# Side-chain swaps in a minibinder against a probable nicotinate-nucleotide adenylyltransferase

The site considered here posed a problem of mixed chemistry. Small residues on a helix offered a shallow surface to cover, while larger hydrophobic side chains and charges of both signs lay nearby. A binder had to exclude water from the nonpolar parts without stranding polar groups. The target was a probable nicotinate-nucleotide adenylyltransferase from unclassified Zetaproteobacteria, possibly a single domain of it. All structures and binding outcomes below came from calculation rather than experiment.

Target sequence: MGLFGGSFDPPHIGHVALVHAALAGLRLDEVWVIPAGLPVHRTLSDRATPADRLDWMRRIFAGDRRVRVMDWEVAADTPTPTIVTLRRFAAACPEVHGVLLLGADAFAGMDGWVDYPEHAGQCDVAVFGRAAHQPAGDAAAAFGSMSLQAWLNGSAGCGRRVDMDVALPEVSATGVRRMAEHGENLAGMVPECVRREIEQAYAGPAA

Starting minibinder, 81 residues: MRGLYADFFAALEKKLGGDAELVMKFFGLVISAASKISRKRLREILEKLEERKFASNEEVKAFLEEELARAADDDDDDDDQ

Predicted complex (target, then binder):
Amino acid sequence: MGLFGGSFDPPHIGHVALVHAALAGLRLDEVWVIPAGLPVHRTLSDRATPADRLDWMRRIFAGDRRVRVMDWEVAADTPTPTIVTLRRFAAACPEVHGVLLLGADAFAGMDGWVDYPEHAGQCDVAVFGRAAHQPAGDAAAAFGSMSLQAWLNGSAGCGRRVDMDVALPEVSATGVRRMAEHGENLAGMVPECVRREIEQAYAGPAA
Amino acid sequence: MRGLYADFFAALEKKLGGDAELVMKFFGLVISAASKISRKRLREILEKLEERKFASNEEVKAFLEEELARAADDDDDDDDQ
Repeated sequence: MGLFGGSFDPPHIGHVALVHAALAGLRLDEVWVIPAGLPVHRTLSDRATPADRLDWMRRIFAGDRRVRVMDWEVAADTPTPTIVTLRRFAAACPEVHGVLLLGADAFAGMDGWVDYPEHAGQCDVAVFGRAAHQPAGDAAAAFGSMSLQAWLNGSAGCGRRVDMDVALPEVSATGVRRMAEHGENLAGMVPECVRREIEQAYAGPAA
Repeated sequence: MRGLYADFFAALEKKLGGDAELVMKFFGLVISAASKISRKRLREILEKLEERKFASNEEVKAFLEEELARAADDDDDDDDQ
């Protein structure tokens, strides 16, 4: 089971590419996409509500039976650190092996997450990006590095790091927000089914 | 049930002898280019990949790079004469 958390503020083609790379490369039965709800810090733009971001992700993955978009963090009345979501997953699916799906930048900051390193007792982690952009081997050192081939041949477990050497589209949520603020066309940056709504939500200068 | 990307990954597994890390790296070529290429053109490339025999992994890489670059440069409205 893949677990893909994030702000998705807004969603973009890099997020979609990561989910497909995870499904295929890790041979996952399912990926759960879990949009953030209330902010832990003032890192969200306030341009899109949690409900908007949940709806956009559901539309992006509509008809993909291997992807489920969960409202667990959006429906919460308090900010949800990833460790809380992992504990909820373990309680709901005690027989299911969890793999946390992260971009390289997100993983590089993981040792600063609430209750780190307890995540290593709850899941494996897969880090997506080109090898040259992967975090140093001592980043989030509670996760022990393992090759993809060894991970695929191994049994279920936790506390393992697998680097997924894949060139994802070079798109970031910050870059998309900046383009939309300047009235630039987002074609090719965000999924077409939500492009107009994203352009409208992020239009004009940040207040 | 299976999407275009799952079919690409499976085809690469067959051509690259099940080397998971190499398959992942070559799959990156497809997924990085996909936003610039229609699904129709991607499916055509997949069919060629499945049908052709390759003498080496480098031939598979060269095939992908050539086909993806050509498809990204071509407009889907253009005649493929």

The starting binder made contact through its first two helices. On helix 1, Tyr5 rested against target His20, Phe9 covered target Ala24 and Gly25, and Glu13 formed a salt bridge with target Arg27. On helix 2, Ala20 and Glu21 met the target around Leu148 and Gln149, Met24 reached target Ala21, Met164 and Val166, and Phe27 and Ile31 lay against target Ala21 and Ala17, respectively.

Every swap was made in the binder. Each candidate was built from and compared with the best design so far, called the template.

(1) The swap p.Glu13Trp, in helix 1, was predicted to be very harmful. The glutamate had paired with target Arg27, whereas the tryptophan candidate could not be placed reliably on the target. Replacing a carboxylate with a bulky, neutral ring probably removed a useful electrostatic anchor, and may also have crowded the site. The template was retained.

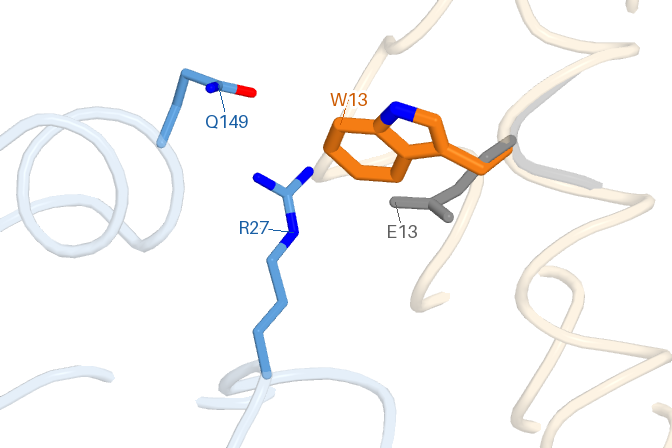
The p.Glu13Trp swap beside target Arg27 and Gln149, with the old side chain in gray, the new one in orange and target residues in blue. Dashes in these pictures mark polar contacts in a single prediction; the text counts only contacts that most of the models share.

(2) With p.Gly18Gln, in the loop before helix 2, predicted affinity was essentially unchanged. Both glycine and glutamine only grazed target Gln149. The added amide apparently found neither a partner nor an obstacle, and the swap was not adopted.

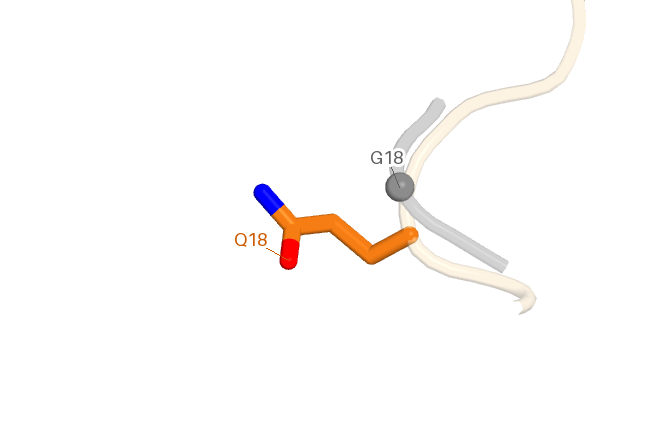
The p.Gly18Gln swap, with no target residue near enough to be drawn.

(3) Near the N-terminus, p.Arg2Ser was favored by the calculation. The arginine had made no consistent contact, while the serine formed a hydrogen bond with target Asp64. Although arginine might seem the natural partner for an aspartate, a small polar residue may have let the end of the chain settle closer to the surface. This candidate became the template.

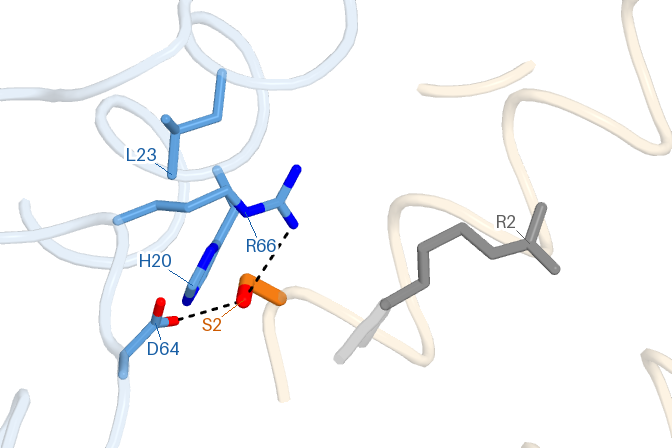
The p.Arg2Ser swap with target His20, Leu23, Asp64 and Arg66.

(4) The candidate carrying p.Ser32Tyr, in helix 2, was predicted to bind more weakly. Serine had lain against target Pro169, and tyrosine extended that contact to target Ala167 and Leu168. However, binder Phe27 lost its packing against target Ala21. The ring may have gained its loop contacts at the expense of the seating of helix 2, and Ser32 was kept.

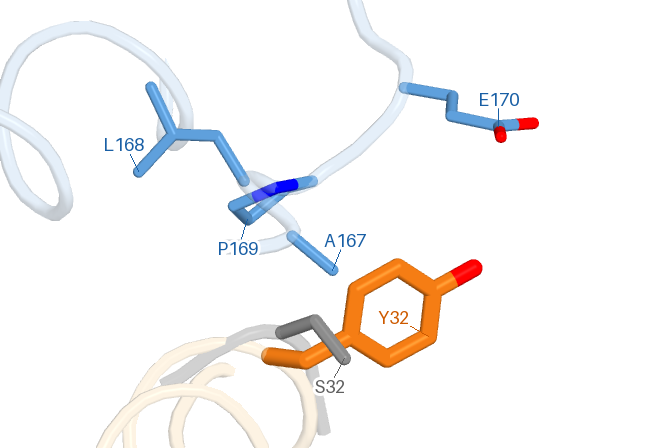
The p.Ser32Tyr swap with target Ala167, Leu168, Pro169 and Glu170.

(5) Predicted affinity fell sharply with p.Ser2Leu. Leucine leaned against target Asp64 but did not retain the hydrogen bond made by serine. Farther away, binder Glu21 lost its packing on target Leu148 and a hydrogen bond to the backbone of target Gln149, and binder Phe27 left target Ala21. A larger, nonpolar group beside a carboxylate seemed a poor match, with effects reaching into helix 2. Serine stayed in the template.

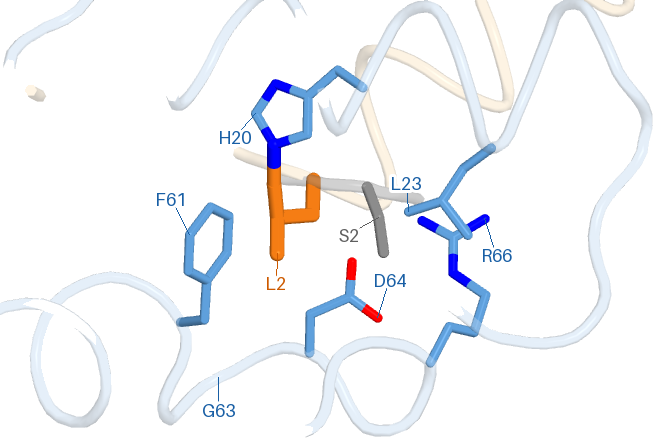
The p.Ser2Leu swap with target His20, Phe61, Asp64 and Arg66 among its neighbors.

(6) Together, p.Ser2Asp, p.Glu13Gln and p.Ile31His were strongly disfavored by the calculation. The original residues had supplied the hydrogen bond to target Asp64, the salt bridge to target Arg27 and packing on target Ala17, respectively, and no dependable binding pose emerged without them. Each swap carried a plausible cost: like charges brought together, an ion pair neutralized, or a polar ring put on a nonpolar patch. Their contributions could not be separated, and none was kept.

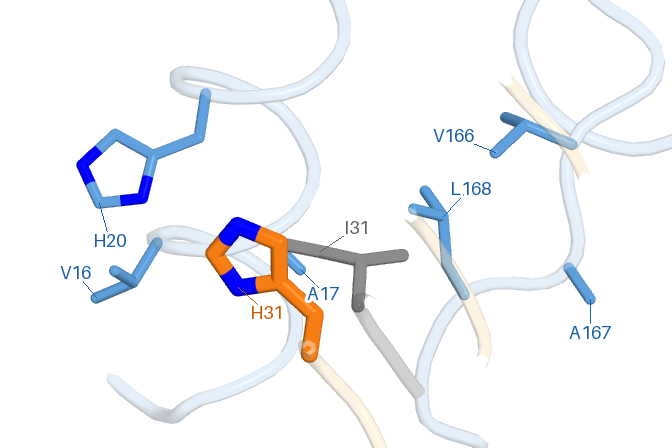
The p.Ile31His swap with nearby target residues, including Ala17, His20 and Val166.

(7) In helix 2, p.Lys25Tyr was predicted to weaken binding greatly. The lysine had shared a main-chain hydrogen bond with target Asp165, while tyrosine bonded to target Arg130 instead. The new bond evidently did not compensate, perhaps because a bulky ring fitted poorly beside Asp165. The template was unchanged.

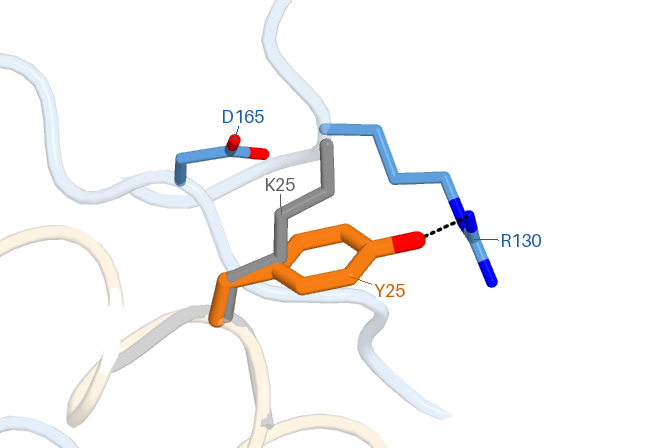
The p.Lys25Tyr swap with target Arg130 and Asp165.

(8) At the same position, p.Lys25Pro was predicted to be helpful. Proline only brushed target Asp165, and the main-chain hydrogen bond disappeared. Binder Glu21 gained packing on target Ser147 but lost its bond to the backbone of target Leu148, and binder Met24 lost contact with target Ala21. These contacts did not explain the gain, particularly as proline tends to disturb helices. Pro25 was carried forward.

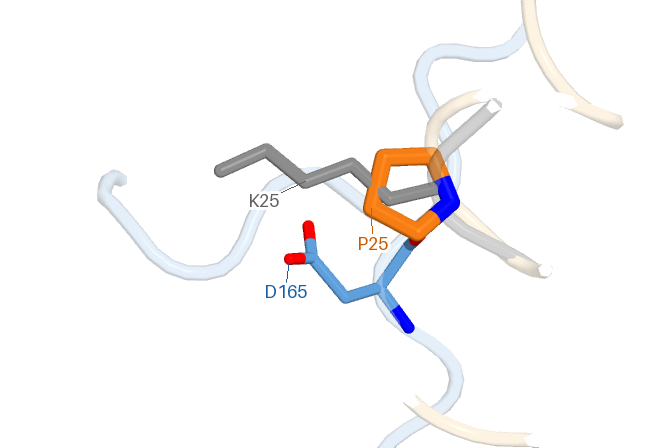
The p.Lys25Pro swap beside target Asp165.

(9) Introducing p.Tyr5Leu into helix 1 caused a large fall in predicted affinity. Tyrosine had packed against target His20, whereas leucine made only glancing contact with that residue and target Val16, and the binder shifted. Binder Ser2 exchanged its backbone hydrogen bond to target Asp64 for a bond to target His20 and packing on target Phe61 and Asp64. Meanwhile, binder Phe9 came away from target Ala24 and Gly25. The broad tyrosine side chain had probably helped to position all of helix 1, and it was retained.

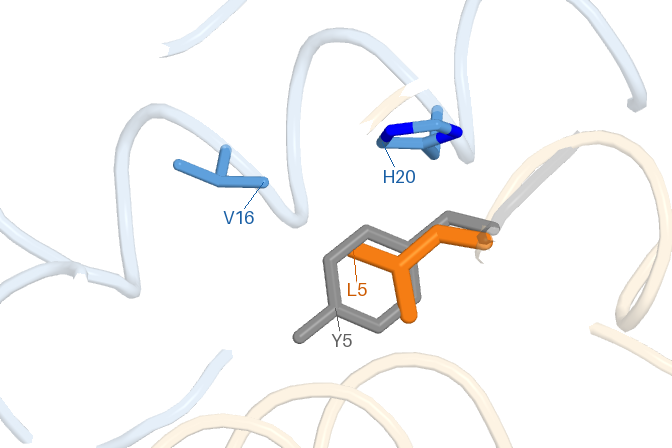
The p.Tyr5Leu swap with target Val16 and His20.

(10) The swap p.Glu13Met was predicted to be harmful. The salt bridge to target Arg27 vanished, and methionine found no lasting contact of its own. New hydrogen bonds from binder Glu21 to target Ser147 and the backbone of target Leu148 did not offset the loss. Because methionine is flexible and much slimmer than tryptophan, the result suggested that charge mattered here, beyond any crowding in candidate 1. Glu13 remained.

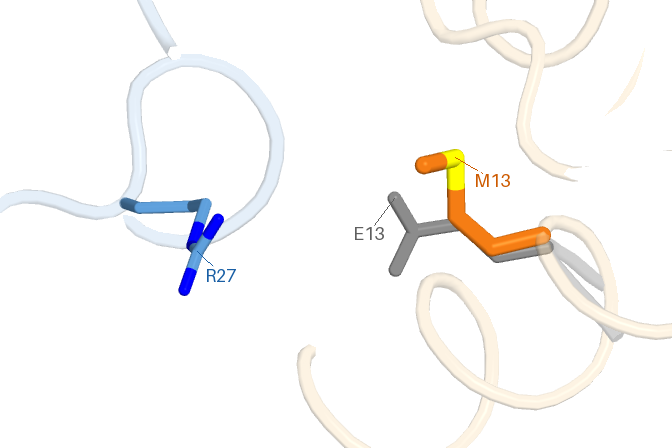
The p.Glu13Met swap beside target Arg27.

(11) A candidate combining p.Pro25Ile, p.Ser32Ala and p.Lys36Tyr, all in helix 2, was predicted to bind far more weakly. Its position on the target was uncertain. In the template, Pro25 had just reached target Asp165, Ser32 had skimmed target Ala167 and Pro169, and Lys36 had made no regular contact. Losing such light contacts did not account for so large an effect, and no single swap could be blamed. All three were discarded.

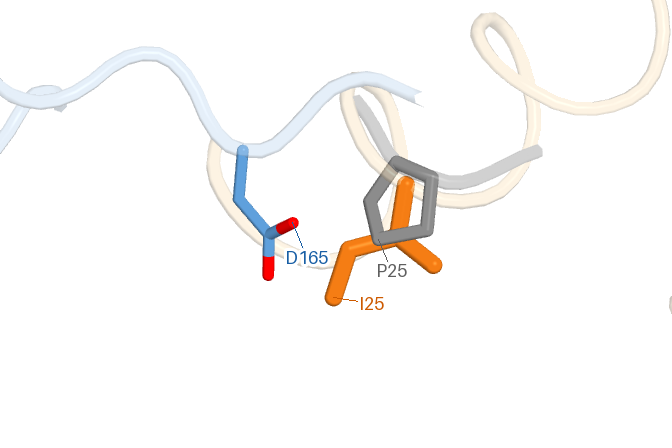
The p.Pro25Ile swap beside target Asp165.

(12) The calculation strongly disfavored the combination of p.Tyr5Phe, p.Ser32Gln and p.Phe63Trp. Phenylalanine at position 5 still packed on target His20 and added target Val16. Glutamine turned the light touch of Ser32 into packing on target Ile13 and Pro169, while position 63, in helix 4, stayed clear of the target with either residue. Binder Glu21 lost contact with target Ser147. The missing tyrosine hydroxyl, extra bulk at position 32 or a disturbed binder fold could each have contributed, but the contacts did not settle the matter. The template stood.

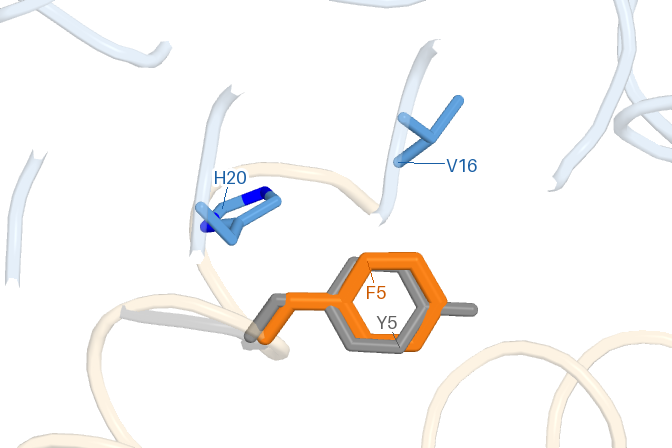
The p.Tyr5Phe swap with target Val16 and His20.

(13) At the start of helix 2, p.Ala20Leu was predicted to be harmless, though without benefit. Alanine had packed on target Leu148 and made a backbone hydrogen bond to target Gln149. Leucine packed on both but lacked that bond, and binder Glu21 lost its packing on target Ser147 and Leu148. Gains and losses appeared to cancel, so Ala20 was kept.

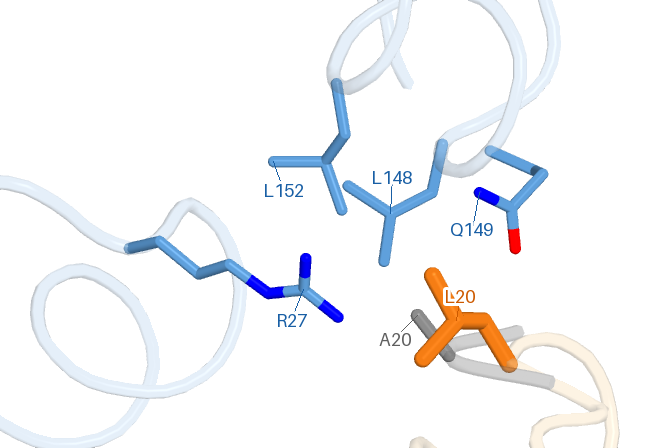
The p.Ala20Leu swap with target Arg27, Leu148, Gln149 and Leu152.

(14) Predicted affinity dropped steeply when p.Met1Lys, p.Tyr5Ile and p.Glu21Leu were combined. No credible pose was obtained. Previously, Met1 had lightly touched target His20 and Asp64, Tyr5 had packed on target His20, and Glu21 had lain against target Ser147 and Leu148. Loss of the tyrosine was a reasonable suspect in view of candidate 9, although the other swaps could not be cleared. None entered the template.

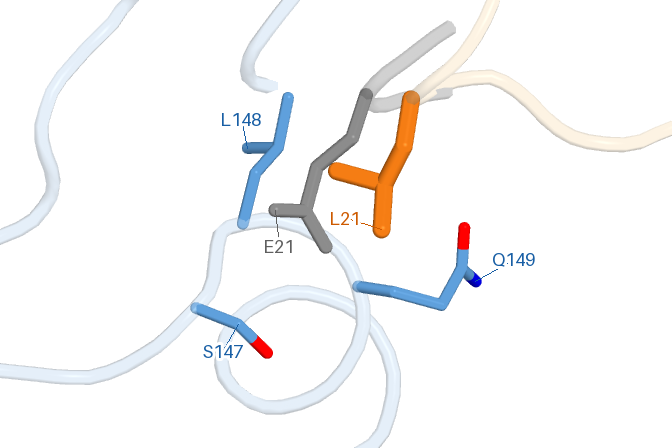
The p.Glu21Leu swap with target Ser147, Leu148 and Gln149.

(15) With p.Phe9Tyr, p.Pro25Arg and p.Ile31Leu together, the binder was predicted to bind more tightly. Tyr9 covered target Ala24 and Gly25 as phenylalanine had. Arg25 replaced the faint contact of proline with packing and a salt bridge to target Asp165. Leu31 kept the isoleucine's contact with target Ala17 and exchanged target His20 for Ala21. Elsewhere, binder Glu21 regained its bond to the backbone of target Leu148 but left target Ser147, binder Met24 traded target Leu148 for Ala21, and binder Ser2 lost its backbone bond to target Asp64. The new ion pair was an attractive explanation, but no swap was tested alone. All three were carried forward.

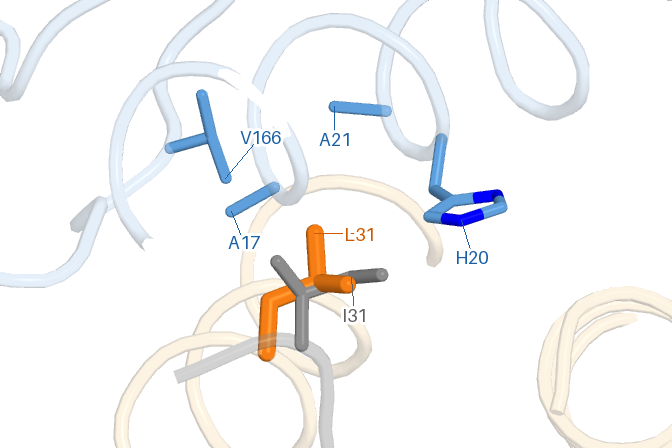
The p.Ile31Leu swap with target Ala17, His20, Ala21 and Val166.

(16) In the middle of helix 2, p.Gly28Ala was predicted to be very harmful. Glycine had lain just within reach of target Val166 and Ala167. Alanine packed on Val166, but binder Arg25 lost its packing on target Asp165 and binder Phe27 lost target Ala21. Alanine usually stabilizes a helix, yet here even a methyl group seemed enough to prop the helix away from the surface. Gly28 was retained.

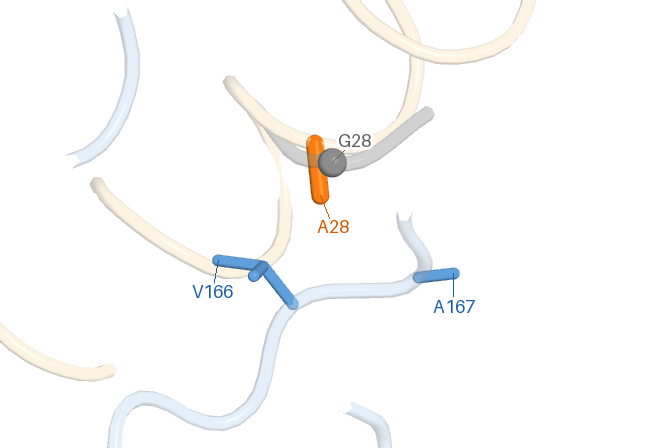
The p.Gly28Ala swap with target Val166 and Ala167.

(17) The candidate with p.Leu31Glu was predicted to bind much more weakly. Leucine had covered target Ala17 and Ala21, whereas glutamate lay against target Ala17 and His20 without forming a salt bridge. Binder Arg25 and Phe27 also lost packing on target Asp165 and Ala24, respectively. Removing water from an unpaired carboxylate is costly, which probably made it unsuitable for this patch. Leucine stayed.

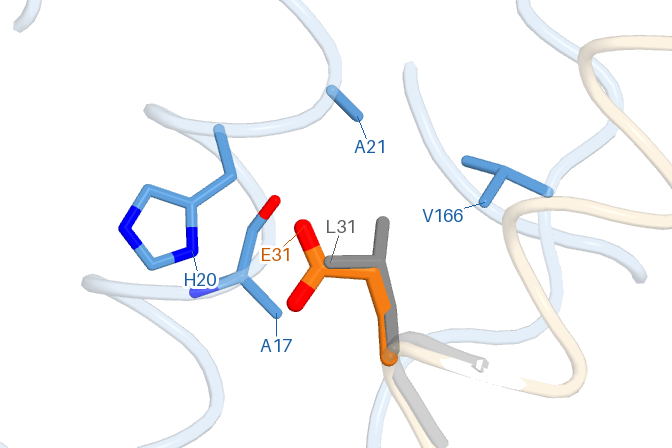
The p.Leu31Glu swap with target Ala17, His20, Ala21 and Val166.

(18) Predicted affinity rose with p.Ala6Asp, in helix 1. Alanine had scarcely reached target Arg66, while aspartate formed a salt bridge with it. The swap appeared to supply a complementary charge where there had been little contact to lose, and it was adopted.

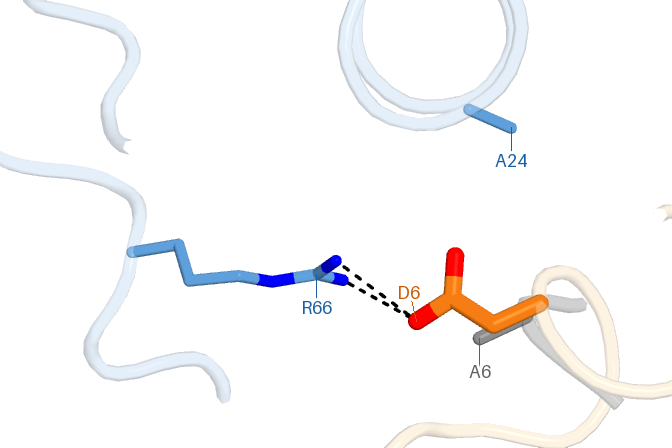
The p.Ala6Asp swap with target Ala24 and Arg66.

Candidate 18 was the best design overall. It carried p.Arg2Ser, p.Ala6Asp, p.Phe9Tyr, p.Lys25Arg and p.Ile31Leu. Its interface was modelled with confidence, and it was predicted to bind far more tightly than the starting binder.

Final sequence: MSGLYDDFYAALEKKLGGDAELVMRFFGLVLSAASKISRKRLREILEKLEERKFASNEEVKAFLEEELARAADDDDDDDDQ

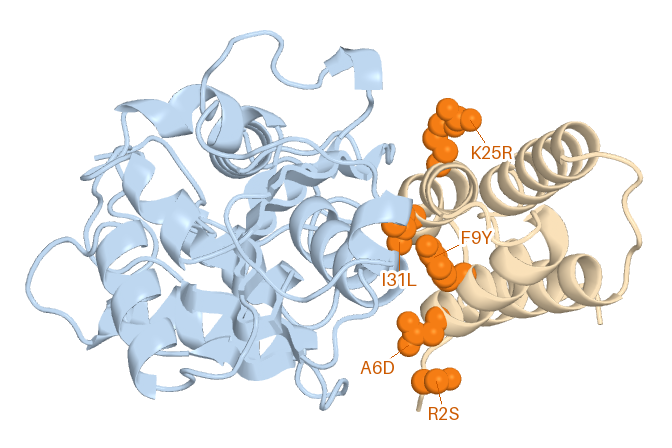
The final complex, with the target in pale blue, the binder in pale orange and side chains differing from the start as orange spheres.

Overall, the predictions favored nonpolar and aromatic coverage of the target helix running from Ala17 to Gly25. Binder Tyr5 lay on target His20, and every candidate that replaced it fared much worse. Binder position 9 accommodated phenylalanine or tyrosine over target Ala24 and Gly25. Binder Met24, Phe27 and Leu31 completed the cover, with Met24 also reaching target Met164 and Val166. At the margins, binder Ala20 and Glu21 offered packing and hydrogen bonds around target Leu148 and Gln149, and binder Ser35 met target Ile13 and Gly188.

Around this center, the calculation favored acidic residues at binder positions 6 and 13, facing target Arg66 and Arg27. Arginine at position 25 paired with target Asp165, although its benefit was not isolated and proline had outperformed lysine there. Small residues were preferred at positions 2 and 32, and glycine at position 28. The changes that the predictions argued against were a neutral residue at position 13, an acid at position 31, tyrosine at position 25 and added bulk where helix 2 passed target Val166 to Pro169, since new local contacts there came at the cost of packing elsewhere.